Scientist: The target is a YmaF family protein from Pseudalkalibacillus.

Target sequence: MRKRPDVDWSKRPSHAHYFRTRAKEIDGHIHVLEGYSFPNNGSNTDDHTHRIEGLTTIDKDHQHVFNLRTGPPIPIPTGGHYHIFYGETREKDEHRHYFYCRTGNGLGYFPEGF

Starting minibinder: RFRRVRRELAALVARPDFTVRELERELRRTPGIPSRLIDILSANSELMARSGYSAKDIGLFILQIVFSQ

Modelled complex:
């Protein structure tokens, strides 16, 4: 069964977050997790989370899938919010990589002109 | 300057027969949009499609990111 998307484009605000982090080095190689969270209609003051999905960079002829949700919003004193996410990549070739990331600020609280 | 481009791309996404590849192609032809950003969004869009997001949802997401830079 497929869950409905977290975003309703008729609602405001709608936003997403950039993320980039290096997974912990193991066996002489590393992977980078980078992308944008899936969008959400949440705010600084609720408990929304974003879906984080992707494929790491390729190193040593392999890459890992990641698929998880962030924690709740953490307000930034100068405005906006970020999220934290962490976990392990899926096992591949008998190893996993730990990762931890603080996202960038929310993007997209517009858009006049969609 | 971006206002005109944004309106043109928004109109593209509004079409009933819109595809994400079509938007990606137009973004790569648009001066001032980094190729690396488009590469990241292309990978994101594939994953969103697998998660049940429609082409329109993905197109709006891409525009949201591009025009929030």
């Amino acid at each position: 069964m497929r869950k409905r998307p977290d975003v309703d484009w008729s609602k405001r605000p709608s936003h997403a977050h950039y993320f980039r982090t290096r997974a912990k080095e193991i066996d002489g190689h590393i992977h980078v997790l980078e992308g944008y969270s899936f969008p959400n209609n949440g705010s600084n003051t609720d408990d929304h989370t974003h879906r984080i999905e992707g494929l790491t960079t390729i190193d040593k002829d392999h890459q890992h899938v990641f698929n998880l949700r962030t924690g709740p919003p953490i307000p930034i004193p100068t405005g906006g919010h970020y999220h934290i996410f962490y976990g392990e990549t899926r096992e591949k070739d008998e190893h996993r990589h730990y990762f931890y990331c603080r996202t960038g600020n929310g993007l997209g609280y517009f858009p006049e002109g969609f | 300057r971006f206002r005109r481009v944004r309106r043109e791309l928004a109109a593209l996404v509004a079409r009933p027969d819109f595809t994400v590849r079509e938007l990606e192609r137009e973004l790569r032809r648009t001066p001032g949009i980094p190729s690396r950003l488009i590469d990241i969004l292309s990978a994101n869009s594939e994953l969103m499609a697998r998660s049940g997001y429609s082409a329109k949802d993905i197109g709006l997401f891409i525009l949201q990111i591009v025009f929030s830079q």

All structures and effects described here are computed predictions, not measurements.

What happens with the binder mutations R36→Y and L37→M in helix 3, plus D57→F and Q64→I in helix 4?

Colleague: Predicted affinity falls, so the start remains the parent sequence. Binder position 36 trades its salt bridge with target E34 for a hydrogen bond and packing, while M37 only grazes target Y36. F57 gains nonpolar contacts but loses the hydrogen bond to target W9, and I64 loses those to target S14. These polar losses may matter, but no single mutation can be blamed.

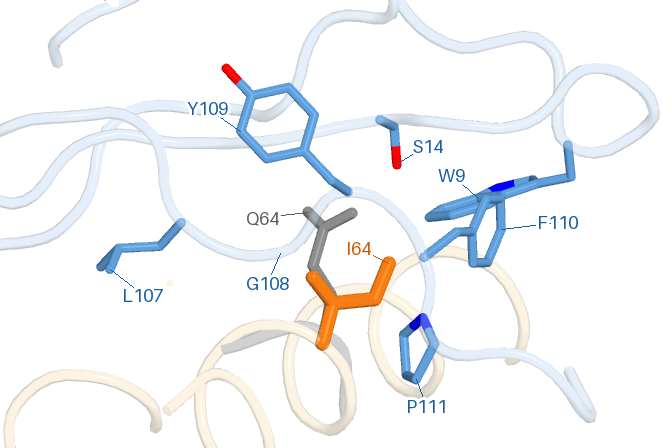
Q64→I, with the old side chain gray, the new one orange, and target W9, S14, G108 and F110 blue. These views use one predicted model apiece and draw its polar contacts as dashes; some don't hold up in repeat predictions, and the text doesn't count them.

Scientist: How about S51→Y in helix 3, L60→Y and L63→Y in helix 4, and Q69→M at the C-terminus?

Colleague: Predicted binding holds level, and none is kept. Where serine bonded to target E53, Y51 also hydrogen-bonds to target K3, R51 and N67. Y60 preserves leucine's contacts, Y63 adds target P111 alongside F114, and M69 stays peripheral. Extra contacts bring no net benefit here.

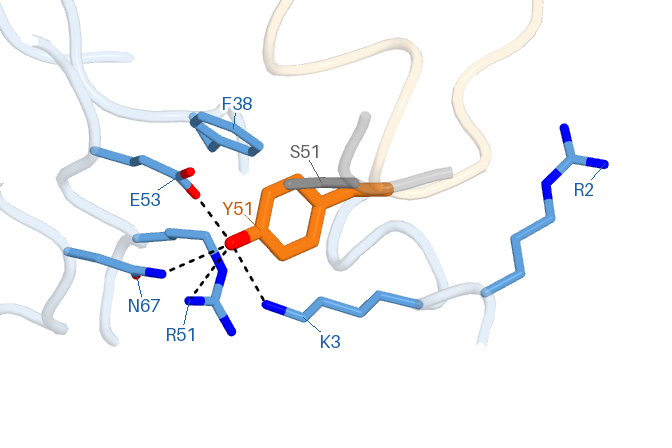
S51→Y with target K3, F38, R51, E53 and N67.

Scientist: And R6→K in helix 1, N44→M in helix 3, Y53→I in the following loop, and Q64→M?

Colleague: They are predicted to weaken binding greatly and are dropped. The binder cannot be placed reliably, so its new contacts are unknown. Previously, N44, Y53 and Q64 hydrogen-bonded to the target backbone at Y36, D6 and S14, respectively. Removing those polar groups together may be too costly.

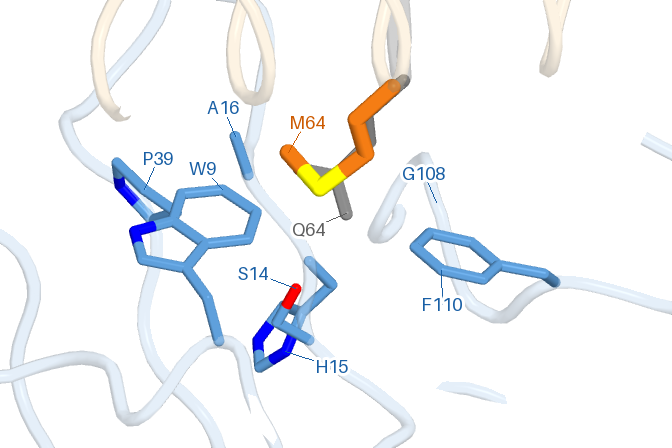
Q64→M with target W9, S14, H15, A16 and F110.

Scientist: What does F61→L in helix 4 do alone?

Colleague: It underperforms in silico, so F61 stays. Phenylalanine spans target W9, Y36 and P39, whereas leucine no longer reaches Y36. The larger ring seems better suited to bridging these aromatic residues.

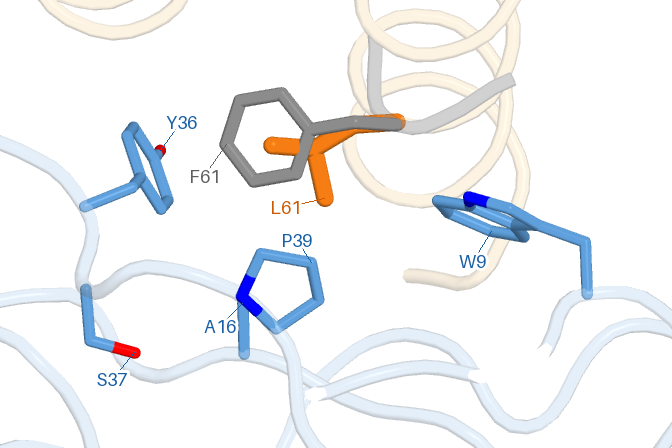
F61→L with target W9, Y36 and P39.

Scientist: And R50→Y in helix 3?

Colleague: Predicted affinity is about the same, and R50 remains. Neither side chain makes lasting contact with the target, which probably explains the tolerance.

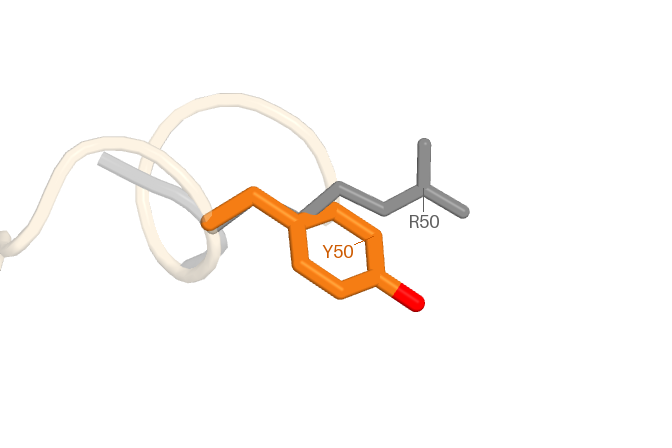
R50→Y, with no target residue near enough to draw.

Scientist: What about Q64→M by itself?

Colleague: It is predicted to strengthen binding and enters the parent sequence. Methionine gives up glutamine's hydrogen bonds to target S14, but keeps contact with target W9, H15, G108 and F110 and also nestles against S14 and A16. A flexible, nonpolar chain apparently fits this pocket better. That suggests round three's loss came from the other mutations or their combination with this one.

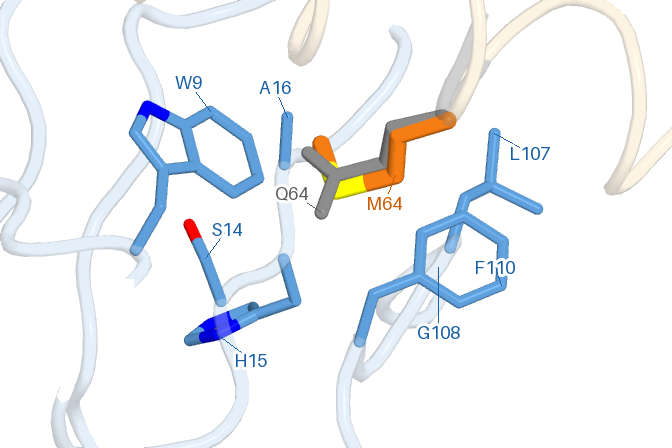
Q64→M with target W9, S14, H15, A16, G108 and F110.

Scientist: How does L41→K in helix 3 fare?

Colleague: Predicted affinity falls sharply, and L41 stays. Both residues lie against target Y36, so the contacts alone don't explain it. One possibility is the cost of partly burying lysine's charge without an acidic partner.

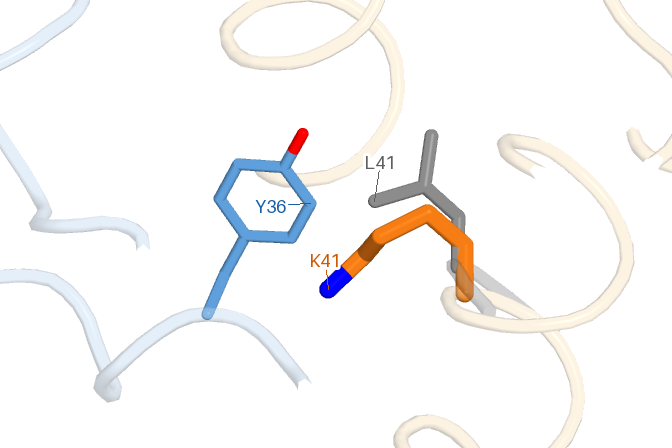
L41→K with target Y36.

Scientist: What about I40→L, L41→Q, R50→E and S51→G, all in helix 3?

Colleague: The set is predicted to diminish binding and is discarded. I40 covered target E34, G35 and Y36, but L40 meets only E34, and Q41 scarcely reaches Y36. Glycine removes serine's hydrogen bonds to target R51 and E53, while E50 stays clear of the interface. Poorer coverage of target Y36 is one plausible cause.

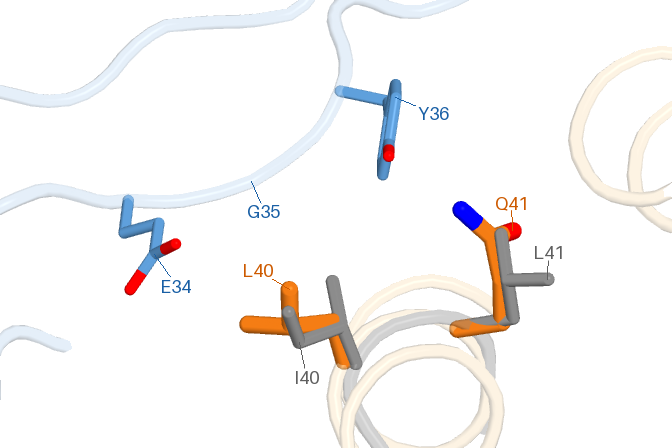
I40→L and L41→Q with target E34, G35 and Y36.

Scientist: And N44→Q?

Colleague: It performs about equally in silico, so N44 stays. The longer amide retains the hydrogen bond to the backbone of target Y36 and adds packing there and at target G35, which binder I40 stops touching. That looks like an even trade.

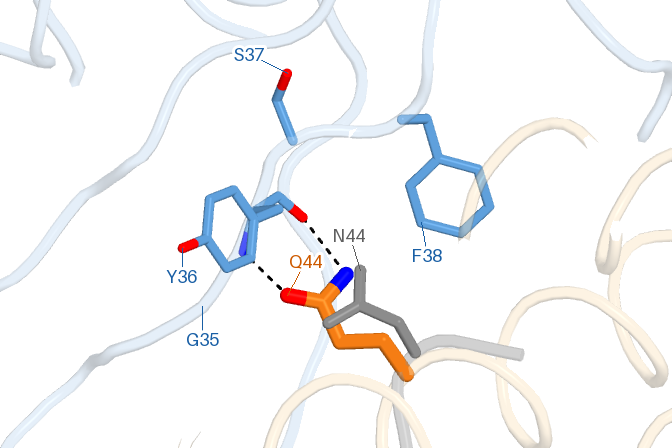
N44→Q with target G35, Y36, S37 and F38.

Scientist: What does L60→R do?

Colleague: Predicted binding hardly moves, and the parent sequence stands. Arginine rests against target W9 as leucine did, perhaps using its hydrocarbon stem while its charge stays in water.

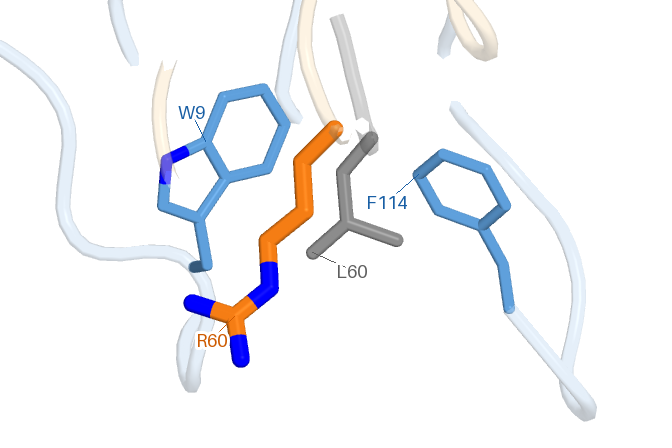
L60→R with target W9 and F114.

Scientist: How about R50→Y, Y53→R and Q69→L, with I65→E in helix 4?

Colleague: Predicted affinity falls steeply, and all are rejected. No dependable bound arrangement emerges, leaving only the old contacts as clues. Y53 lay against target P5, V7, F38 and P39, and I65 against target Y36 and L107. Charges on these nonpolar patches are likelier culprits than the peripheral mutations, especially as R50→Y alone was neutral.

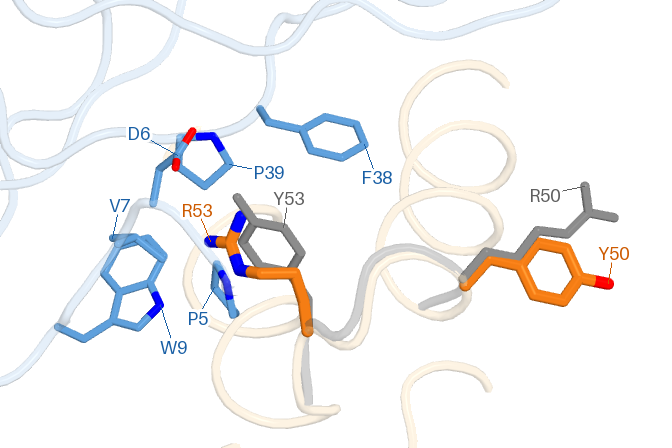
Y53→R and R50→Y, laid onto the parent sequence's pose, with target P5, D6, V7, F38 and P39.

Scientist: What comes of L37→Q, I40→L, N44→Q and D57→E?

Colleague: Together they are predicted to boost binding, giving a new parent sequence. Q37 keeps the packing against target Y36 and adds a hydrogen bond to it. L40 touches target E34 and Y36 but loses G35. Q44 exchanges its backbone hydrogen bond for contact with target F38, and E57 leans on target W9 instead of hydrogen-bonding to it. The Q37 bond may help, but this round doesn't isolate it.

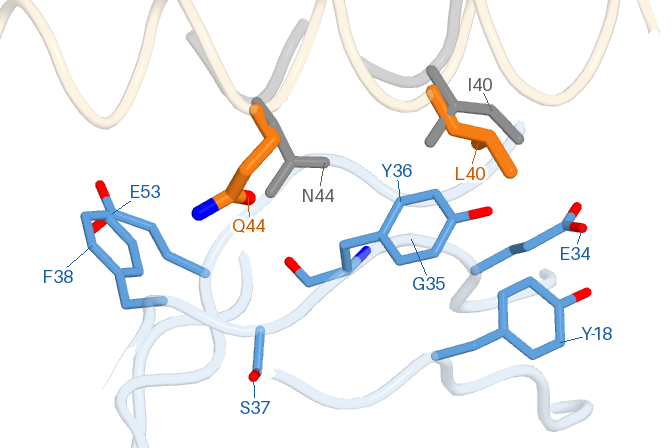
I40→L and N44→Q with target E34, G35, Y36 and F38.

Scientist: And the reversions Q37→L and L40→I, with S51→A and the loop mutation S54→T?

Colleague: That variant underperforms in silico and is set aside. The hydrogen bonds to target Y36 from binder position 37 and to target R51 from serine disappear, although Q44 gains one to the target backbone. I40 keeps leucine's partners, A51 meets target F38, and T54 makes no stable contact. The lost bonds could account for the decline.

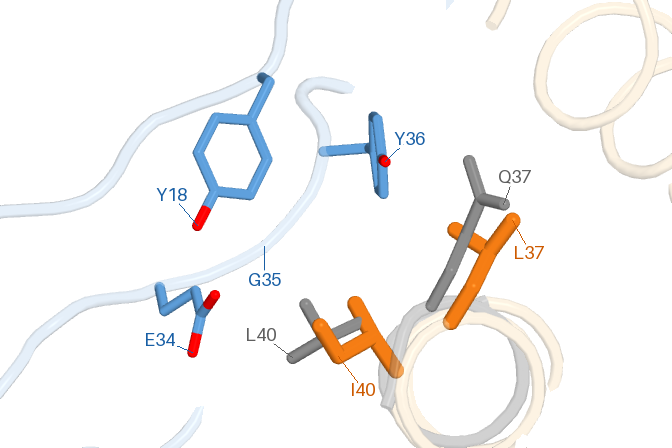
L40→I and Q37→L with target Y18, E34, G35 and Y36.

Scientist: What about L47→E and S51→E in helix 3, M64→F, and S68→F in the tail?

Colleague: They are predicted to weaken binding, so none carries forward. Binder E51 forms a salt bridge with target R51, but both new glutamates sit near target E53 and may repel it. F64 leaves target W9, S14 and H15, contacting F110, P111 and F114 instead. F68 also turns to target F114, losing L107 and the hydrogen bond to the G108 backbone. Charge, bulk or both could be responsible.

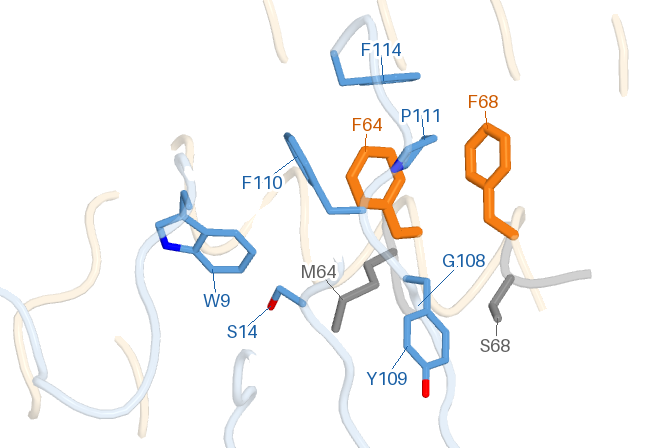
M64→F and S68→F with target W9, S14, G108, F110, P111 and F114.

Scientist: How does L63→K fare?

Colleague: Predicted affinity falls, and L63 stays. Leucine lies against target F114, whereas lysine merely brushes target G113. Losing that hydrophobic contact probably matters, since tyrosine preserved it in the neutral second round.

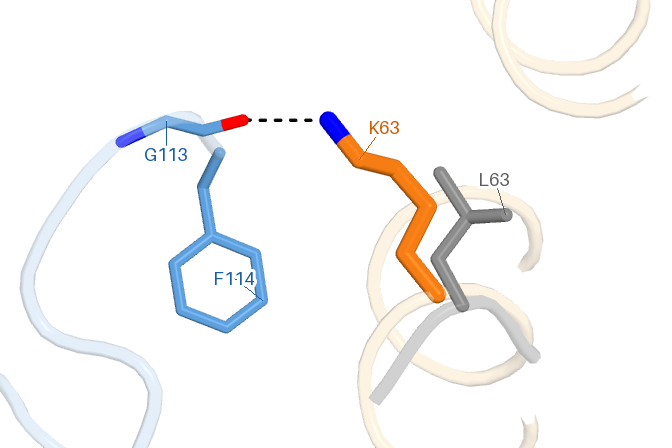
L63→K with target G113 and F114.

Scientist: And E22→G in helix 2?

Colleague: Predicted binding is essentially unchanged, and the mutation isn't kept. Neither residue engages the target consistently.

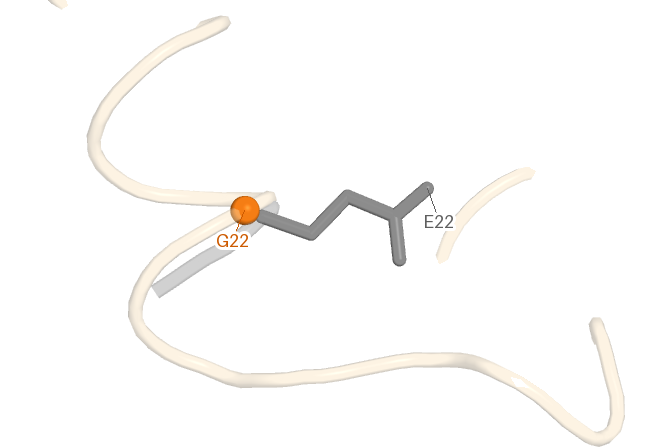
E22→G, with no target residue close enough to show.

Scientist: Which design is best overall, and what does this target want?

Colleague: The parent sequence from round twelve, carrying L37→Q, I40→L, N44→Q, D57→E and Q64→M, far outperforms the start in silico, with a confidently predicted interface.

Final minibinder: RFRRVRRELAALVARPDFTVRELERELRRTPGIPSRQIDLLSAQSELMARSGYSAKEIGLFILMIVFSQ

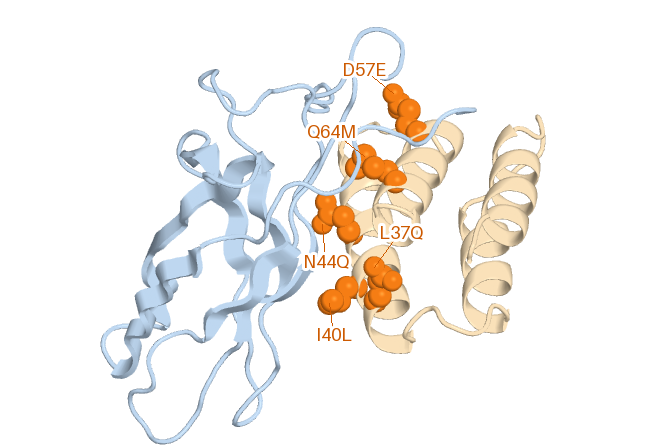
The final complex, with the target pale blue, the binder pale orange, and side chains differing from the start as orange spheres.

Colleague: The predictions favor nonpolar coverage of the target's aromatic residues by binder helices 3 and 4. Single mutations give the clearest evidence: leucine at 41 against target Y36, phenylalanine at 61 by target W9 and P39, leucine at 63 on target F114, and methionine at 64 beside target W9 and H15.

Grouped mutations suggest, less firmly, keeping binder L47 and Y53 on target F38, and I65 on target Y36 and L107. They also favor neutral hydrogen-bonding side chains: binder Q37 to target Y36, S51 to target R51, and S68 to the backbone of target G108. Binder L40, Q44 and E57 are supported as a set with Q37, while positions 22, 50 and 60 tolerate the substitutions tried.

The predictions disfavor lysine at binder positions 41 and 63 and shrinking F61 to leucine. More tentatively, they argue against charges at binder positions 53 and 65, acids beside target E53, and bulky rings at binder positions 64 and 68.